Q: The target is a DUF4430 domain-containing protein from gobies (Gobiidae): MTPTIVFLLLPLLLLPEVRTKEYEFVPIEIKVVNSVKDTPAETFGASVVKGGILLGAMRRLMSSNIGFKFSIQEDEHFGPFLESVNGLSGSDRDHTYWELLVKTPTGETIRLDAGIGCYVPKAHEQIILNFNKW

The starting nanobody, numbered sequentially, is: EVQLAESGGGLVEPGGSLRLSCAASGRNLRFPMLGWGRQAPGKQRELVATIIRDGTTNYVDSVKGRFTISRDNAKNTVYLQMNSLKPEDTAVYYCNAIAFDLAQRVPDSWGQGTQVTVSS

Here is the predicted structure of the unmutated complex.
Amino acid sequence: MTPTIVFLLLPLLLLPEVRTKEYEFVPIEIKVVNSVKDTPAETFGASVVKGGILLGAMRRLMSSNIGFKFSIQEDEHFGPFLESVNGLSGSDRDHTYWELLVKTPTGETIRLDAGIGCYVPKAHEQIILNFNKW
Amino acid sequence: EVQLAESGGGLVEPGGSLRLSCAASGRNLRFPMLGWGRQAPGKQRELVATIIRDGTTNYVDSVKGRFTISRDNAKNTVYLQMNSLKPEDTAVYYCNAIAFDLAQRVPDSWGQGTQVTVSS
């Protein structure tokens, strides 16, 4: 009788693996720069769960409703990449994109080698979202 | 790593035509812009024509009306139809690509070049 197999699978899906976990957060900054129009930069205090990815911190910052908004475009194979910040989108026609940089606590500025869906920030890093030309 | 495979160069008489082609490829790459540059003897390399994914083109003045750039987005292949060729068009023609991996721009890429010679 085939019905018995279905009932055995349902109890496994109902196991209480949901934890109300107290997350450790590390402080970071998110800085928005427009190198195309040279408008004033905006810096936001943010946090990321320890070991968490930049996208999570950006979503948390956006949810705080303090003037940081962004959108992503999903790549079928490589996941999300940053499309717009505060309504400003990269454009092939205008030769513009959102460049991802980090300023380390020691003051070094480097390009990220991962997208927002993969980068794990360290405490006291300043993540720079730079609208730039190509 | 960006790979650019050019073809279509050769010797042609003034007033003649050639069609250049270049396939752009690479693991995990997007190509928002493809193009052609050229380098004549004793001169600096110059961009000649560019095309973005939506088909919008740009040309230097010296080739407007004579050259047509096009692309096949499915193949990431760019073409340059060169008509009404002049001796001044003699150069090595290089495929050019602007490429991004994930969300970051990679360094500009140029092909190995294909010789175009316009002479009697």

How does it sit?

A: All structures and binding outcomes here are computed predictions, not measurements. The binder's CDR1 touches target F78 and W134, CDR2 meets D92 and R93, and CDR3 reaches F78, Y97, L100, R111, L112 and W134.

Q: The first step is D54W, where the binder's D54 forms a salt bridge with target R93. What's the predicted binding verdict?

A: Unfavorable: much weaker, with no reliable pose. Losing the charge pair, adding bulk, or both may be responsible.

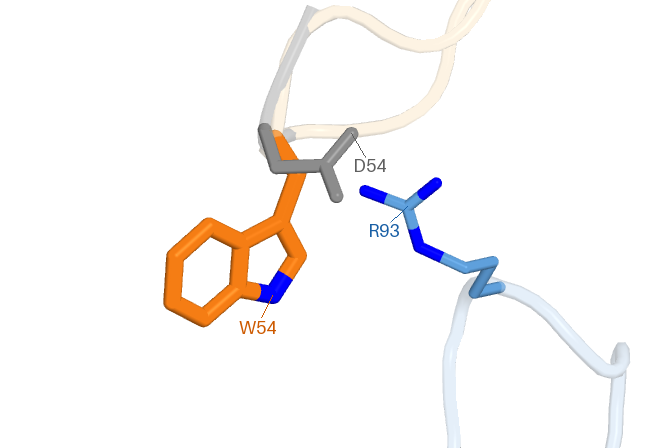
D54W overlaid on the earlier pose near R93, with the old side chain gray, the new orange and target residues blue. Throughout, dashed lines are the polar contacts of just the one model drawn; only those that persist from model to model count as bonds in the text.

Q: The binder's A103 grazes target F81, Y97, W98 and L100. Is A103H bad news for predicted binding?

A: No, it rises sharply, and the change is kept. H103 lies against F81, L82 and L100 and hydrogen-bonds to the L82 and W98 backbone. Histidine probably both fills this site and satisfies its polar groups.

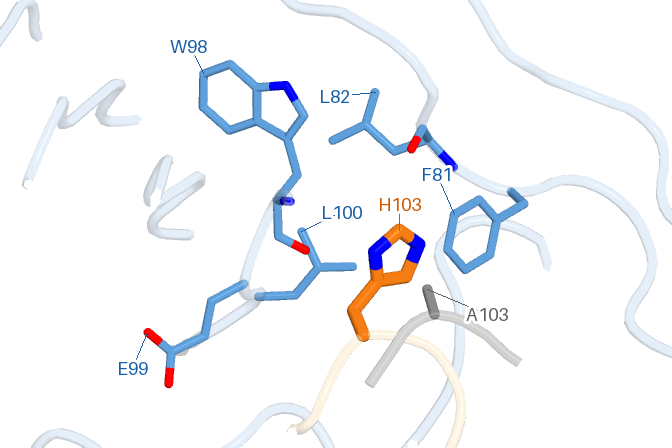
A103H beside target F81, L82, W98 and L100.

Q: Next come L29I, R30Y and F100K. L29 brushes target F78, R30 rests on F78 and F81, and F100 on Y97 and W134. Is predicted binding lower or higher?

A: Far lower. The binder shifts, I29 still brushes F78, Y30 keeps only F81, and K100 merely skims F81. Lost aromatic packing at 100 is a plausible cause, though no change is isolated.

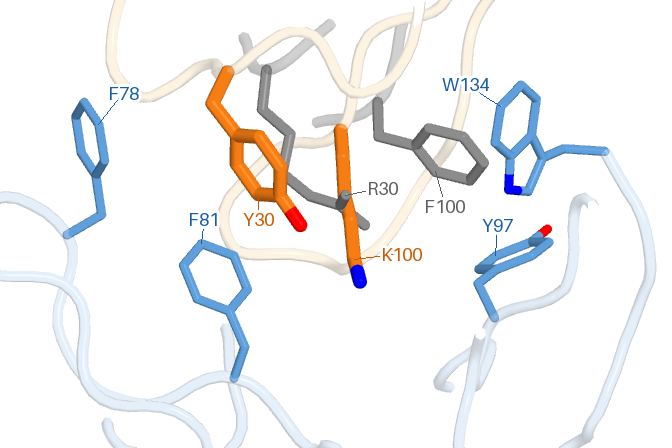
R30Y and F100K with target F78, F81, Y97 and W134.

Q: I52 sits against target D92 and R93, and H103 occupies the L82 site. Do I52E and H103Y disrupt the modelled association?

A: Yes, it weakens. E52 hydrogen-bonds to H95, Y103 lies on Q73 and F81 without histidine's backbone bonds, and the binder's D54 and T56 release R93. Either change could be responsible.

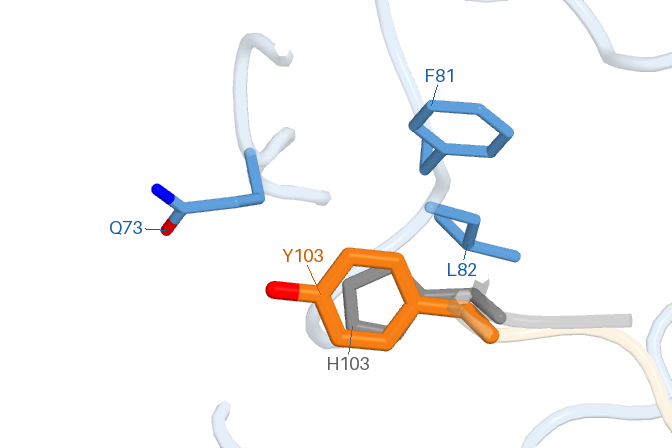
H103Y near target Q73, F81 and L82, with the old binder overlaid on the new pose.

Q: What's the predicted verdict on H103I alone, replacing the histidine bonded to target L82 and W98?

A: Unfavorable: much weaker binding. I103 touches F81 and G115, but its side chain cannot hydrogen-bond, suggesting that hydrophobic bulk is no substitute.

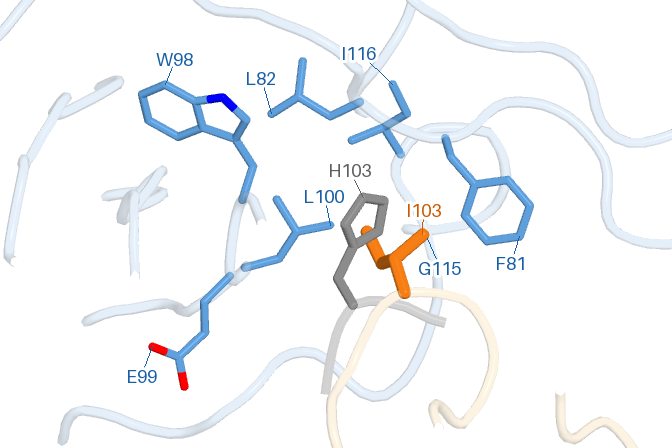
H103I among target F81, L82, W98 and G115.

Q: R30 leans on target F78 and F81, and I52 on D92 and R93. Are R30E and I52L bad news?

A: Yes, predicted binding suffers badly, and no dependable pose emerges. Charge reversal at 30 or altered branching at 52 could explain it.

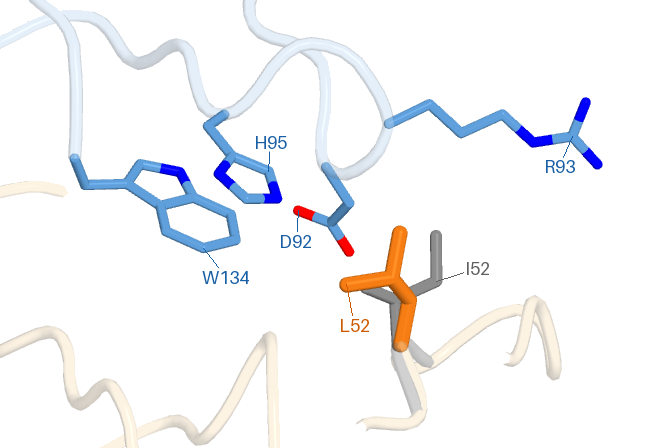
I52L overlaid on the earlier pose near target D92, R93 and H95.

Q: Q104 hydrogen-bonds to the target's L100 and L112 backbone and touches R111. R105 bonds to R111 through its own backbone and touches W134. Is predicted binding lower or higher after Q104N and R105E?

A: Much lower, and the placement is uncertain. Asparagine may fall short, or glutamate may be repelled by nearby target E99.

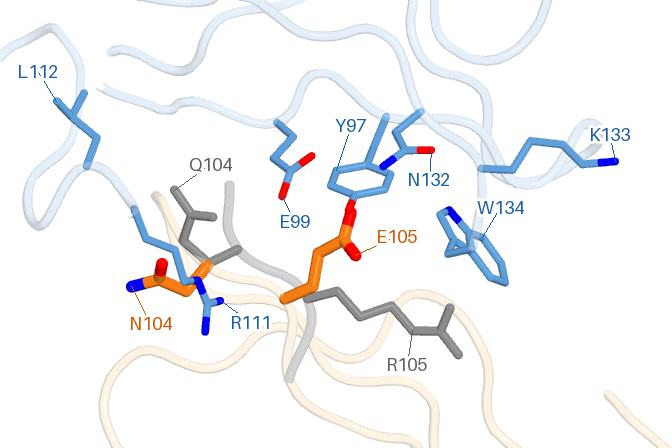
Q104N and R105E overlaid on the earlier pose near target E99, R111, L112 and W134.

Q: M33 contacts target W134, and L102 contacts F78. Do M33F and L102I disrupt the modelled association?

A: Yes, severely, leaving no trustworthy pose. A rigid ring at 33 might crowd W134, but the effects can't be separated.

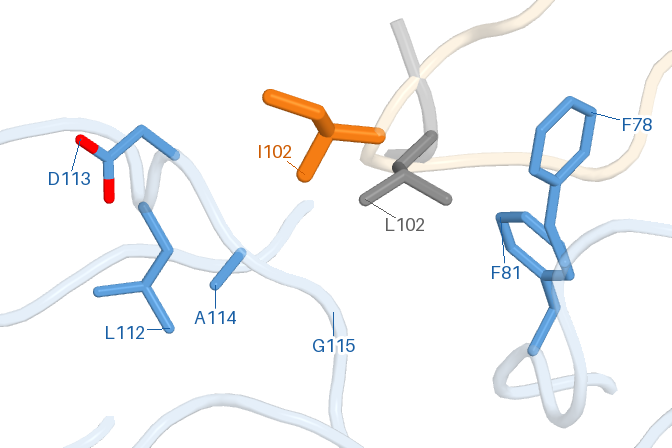
L102I near target F78, F81 and G115.

Q: What's the predicted verdict on R105H alone, at the residue touching target R111 and W134?

A: Favorable: stronger binding, so it joins H103 in the best design so far. H105 rests on R111 and hydrogen-bonds to the L112 backbone. The pose shifts: the binder's H103 moves to D113 and A114, and Q104 takes over the L82 site. This arrangement may simply fit better.

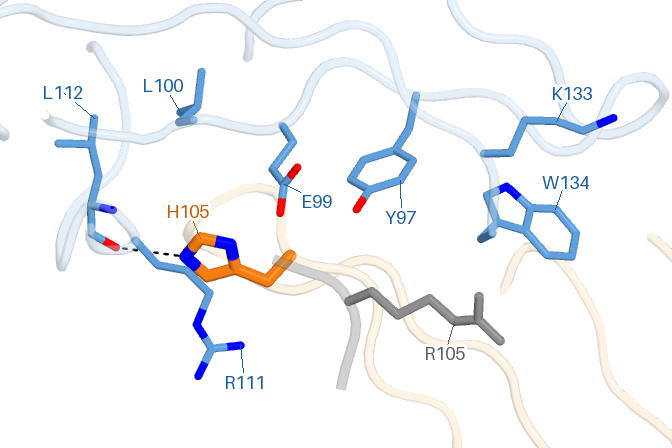
R105H near target R111, L112 and W134.

Q: Q104 now nestles against target F81, L82 and L100, bonding to the L82 and W98 backbone. Is Q104Y bad news?

A: Yes, predicted binding falls steeply, with no credible pose. Tyrosine is probably too large to reproduce the amide's bonds.

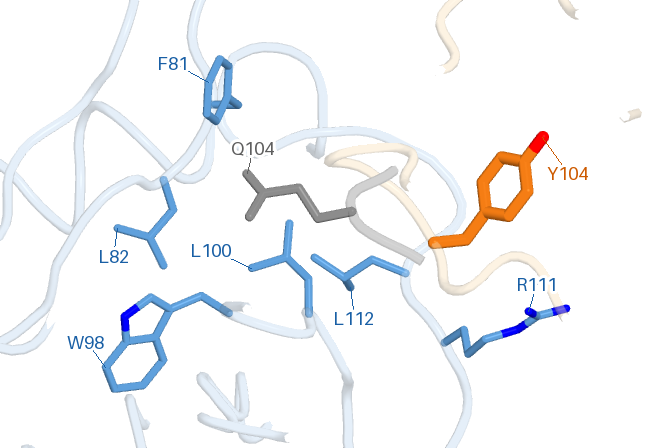
Q104Y overlaid on the earlier pose near target F81, L82, W98 and L100.

Q: T56 hydrogen-bonds to target R93, L102 touches F78, and H103 touches A114 and bonds to the D113 backbone. Is predicted binding lower or higher after T56S, L102I and H103A?

A: Higher, and all are kept. S56 retains R93, I102 retains F78, and A103 touches just A114. The contacts don't explain the gain, but histidine seems dispensable with Q104 in its former site.

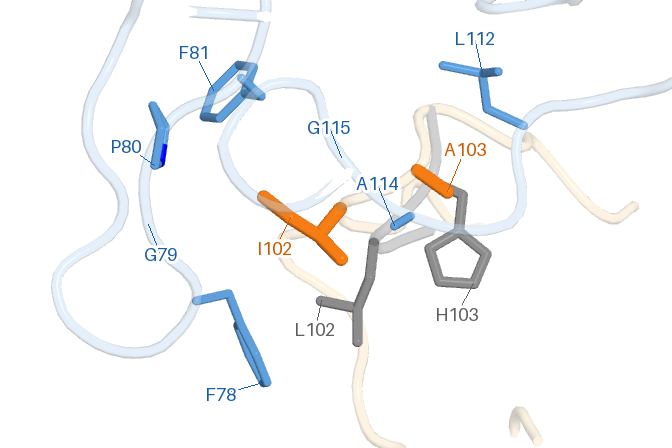
H103A and L102I near target F78, A114 and G115.

Q: N28 only skims target F78, while I102 rests on it. Do N28G and I102L disrupt the modelled association?

A: No, they promote it and carry forward. G28 still skims F78, while L102 keeps F78 and adds a backbone-to-backbone bond with G115. The binder's L29 loses contacts, but R27 reaches F78, R30 bonds to Q73, and R53 to D92. Glycine may let CDR1 resettle, though either change could deserve credit.

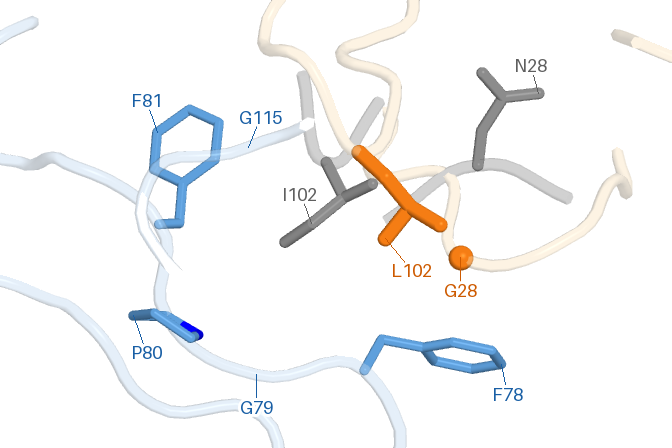
I102L and N28G near target F78, F81 and G115.

Q: What's the predicted verdict on R27I, replacing the arginine on target F78?

A: Unfavorable: far weaker binding. I27 finds no lasting contact, the binder shifts, and the new bonds to Q73 and D92 vanish. Arginine's reach toward the aromatic ring probably helps hold CDR1.

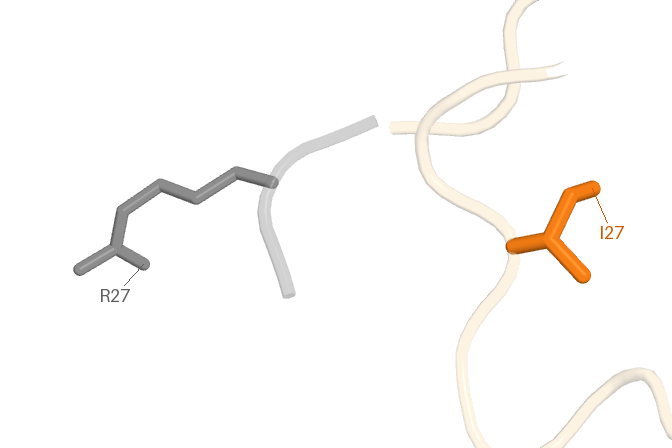
R27I, with the old binder overlaid on the new pose and no target residue close enough to draw.

Q: P32 touches target W134, and S56 hydrogen-bonds to R93. Are P32V and S56G bad news?

A: Yes, predicted binding suffers. V32 keeps W134 and adds D92, but G56 has no stable contact, and the binder's R53 loses its backbone bond to D92. The missing hydroxyl or proline's lost rigidity could matter.

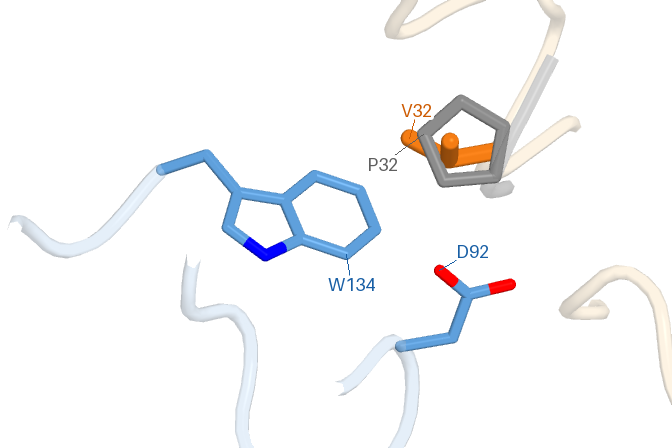
P32V near target D92 and W134.

Q: I52 still lies against target D92 and R93. Is predicted binding lower or higher after I52F?

A: Far lower. F52 trades R93 for H95, while the binder's R53 loses its backbone bond to D92 and F100 leaves W134. The larger ring likely displaces its neighbors.

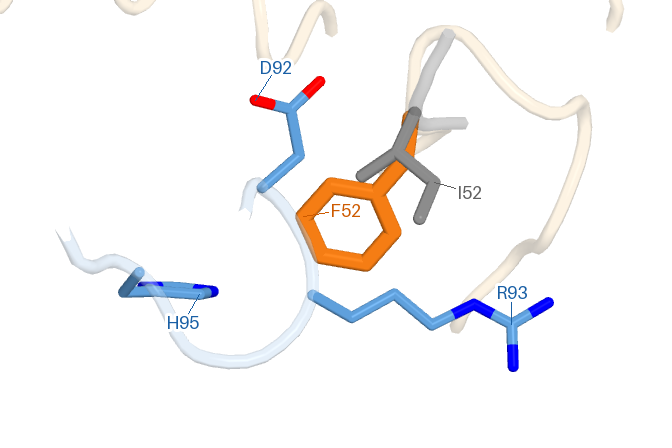
I52F near target D92, R93 and H95.

Q: Which design is best overall?

A: The one from the N28G and I102L step, with a confidently modelled interface and far better predicted binding than the start. Its net changes are N28G, T56S and R105H: EVQLAESGGGLVEPGGSLRLSCAASGRGLRFPMLGWGRQAPGKQRELVATIIRDGSTNYVDSVKGRFTISRDNAKNTVYLQMNSLKPEDTAVYYCNAIAFDLAQHVPDSWGQGTQVTVSS

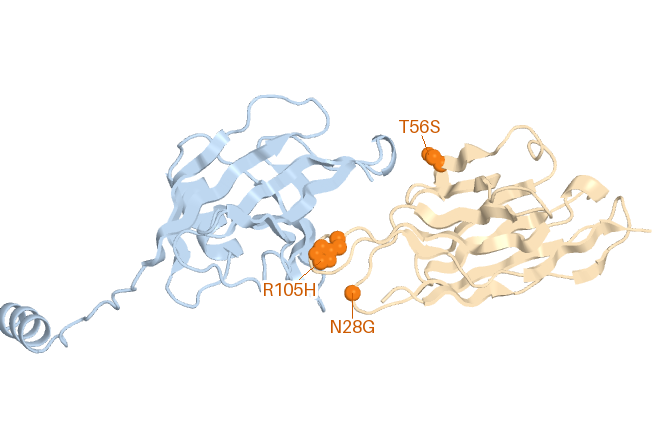
The final complex, target pale blue and binder pale orange, with side chains that differ from the start as orange spheres.

Q: What does this target want from a binder?

A: The predictions favor a modest-sized polar side chain bonding to the target's L82 and W98 backbone, here Q104, with H105 against R111 and L112. They favor covering the target's aromatics: binder R27 and L102 on F78, R30 and F100 on F81, and P32, M33, I98, F100 and V106 around Y97 and W134. At target D92 and R93, they favor compact I52, positive R53, negative D54 and a hydroxyl at 56.

They disfavor large aromatics at binder positions 52, 54 and 104, isoleucine at 27, and a purely hydrophobic replacement for whichever residue bonds to L82 and W98. Preferences seen only in combined changes are less certain.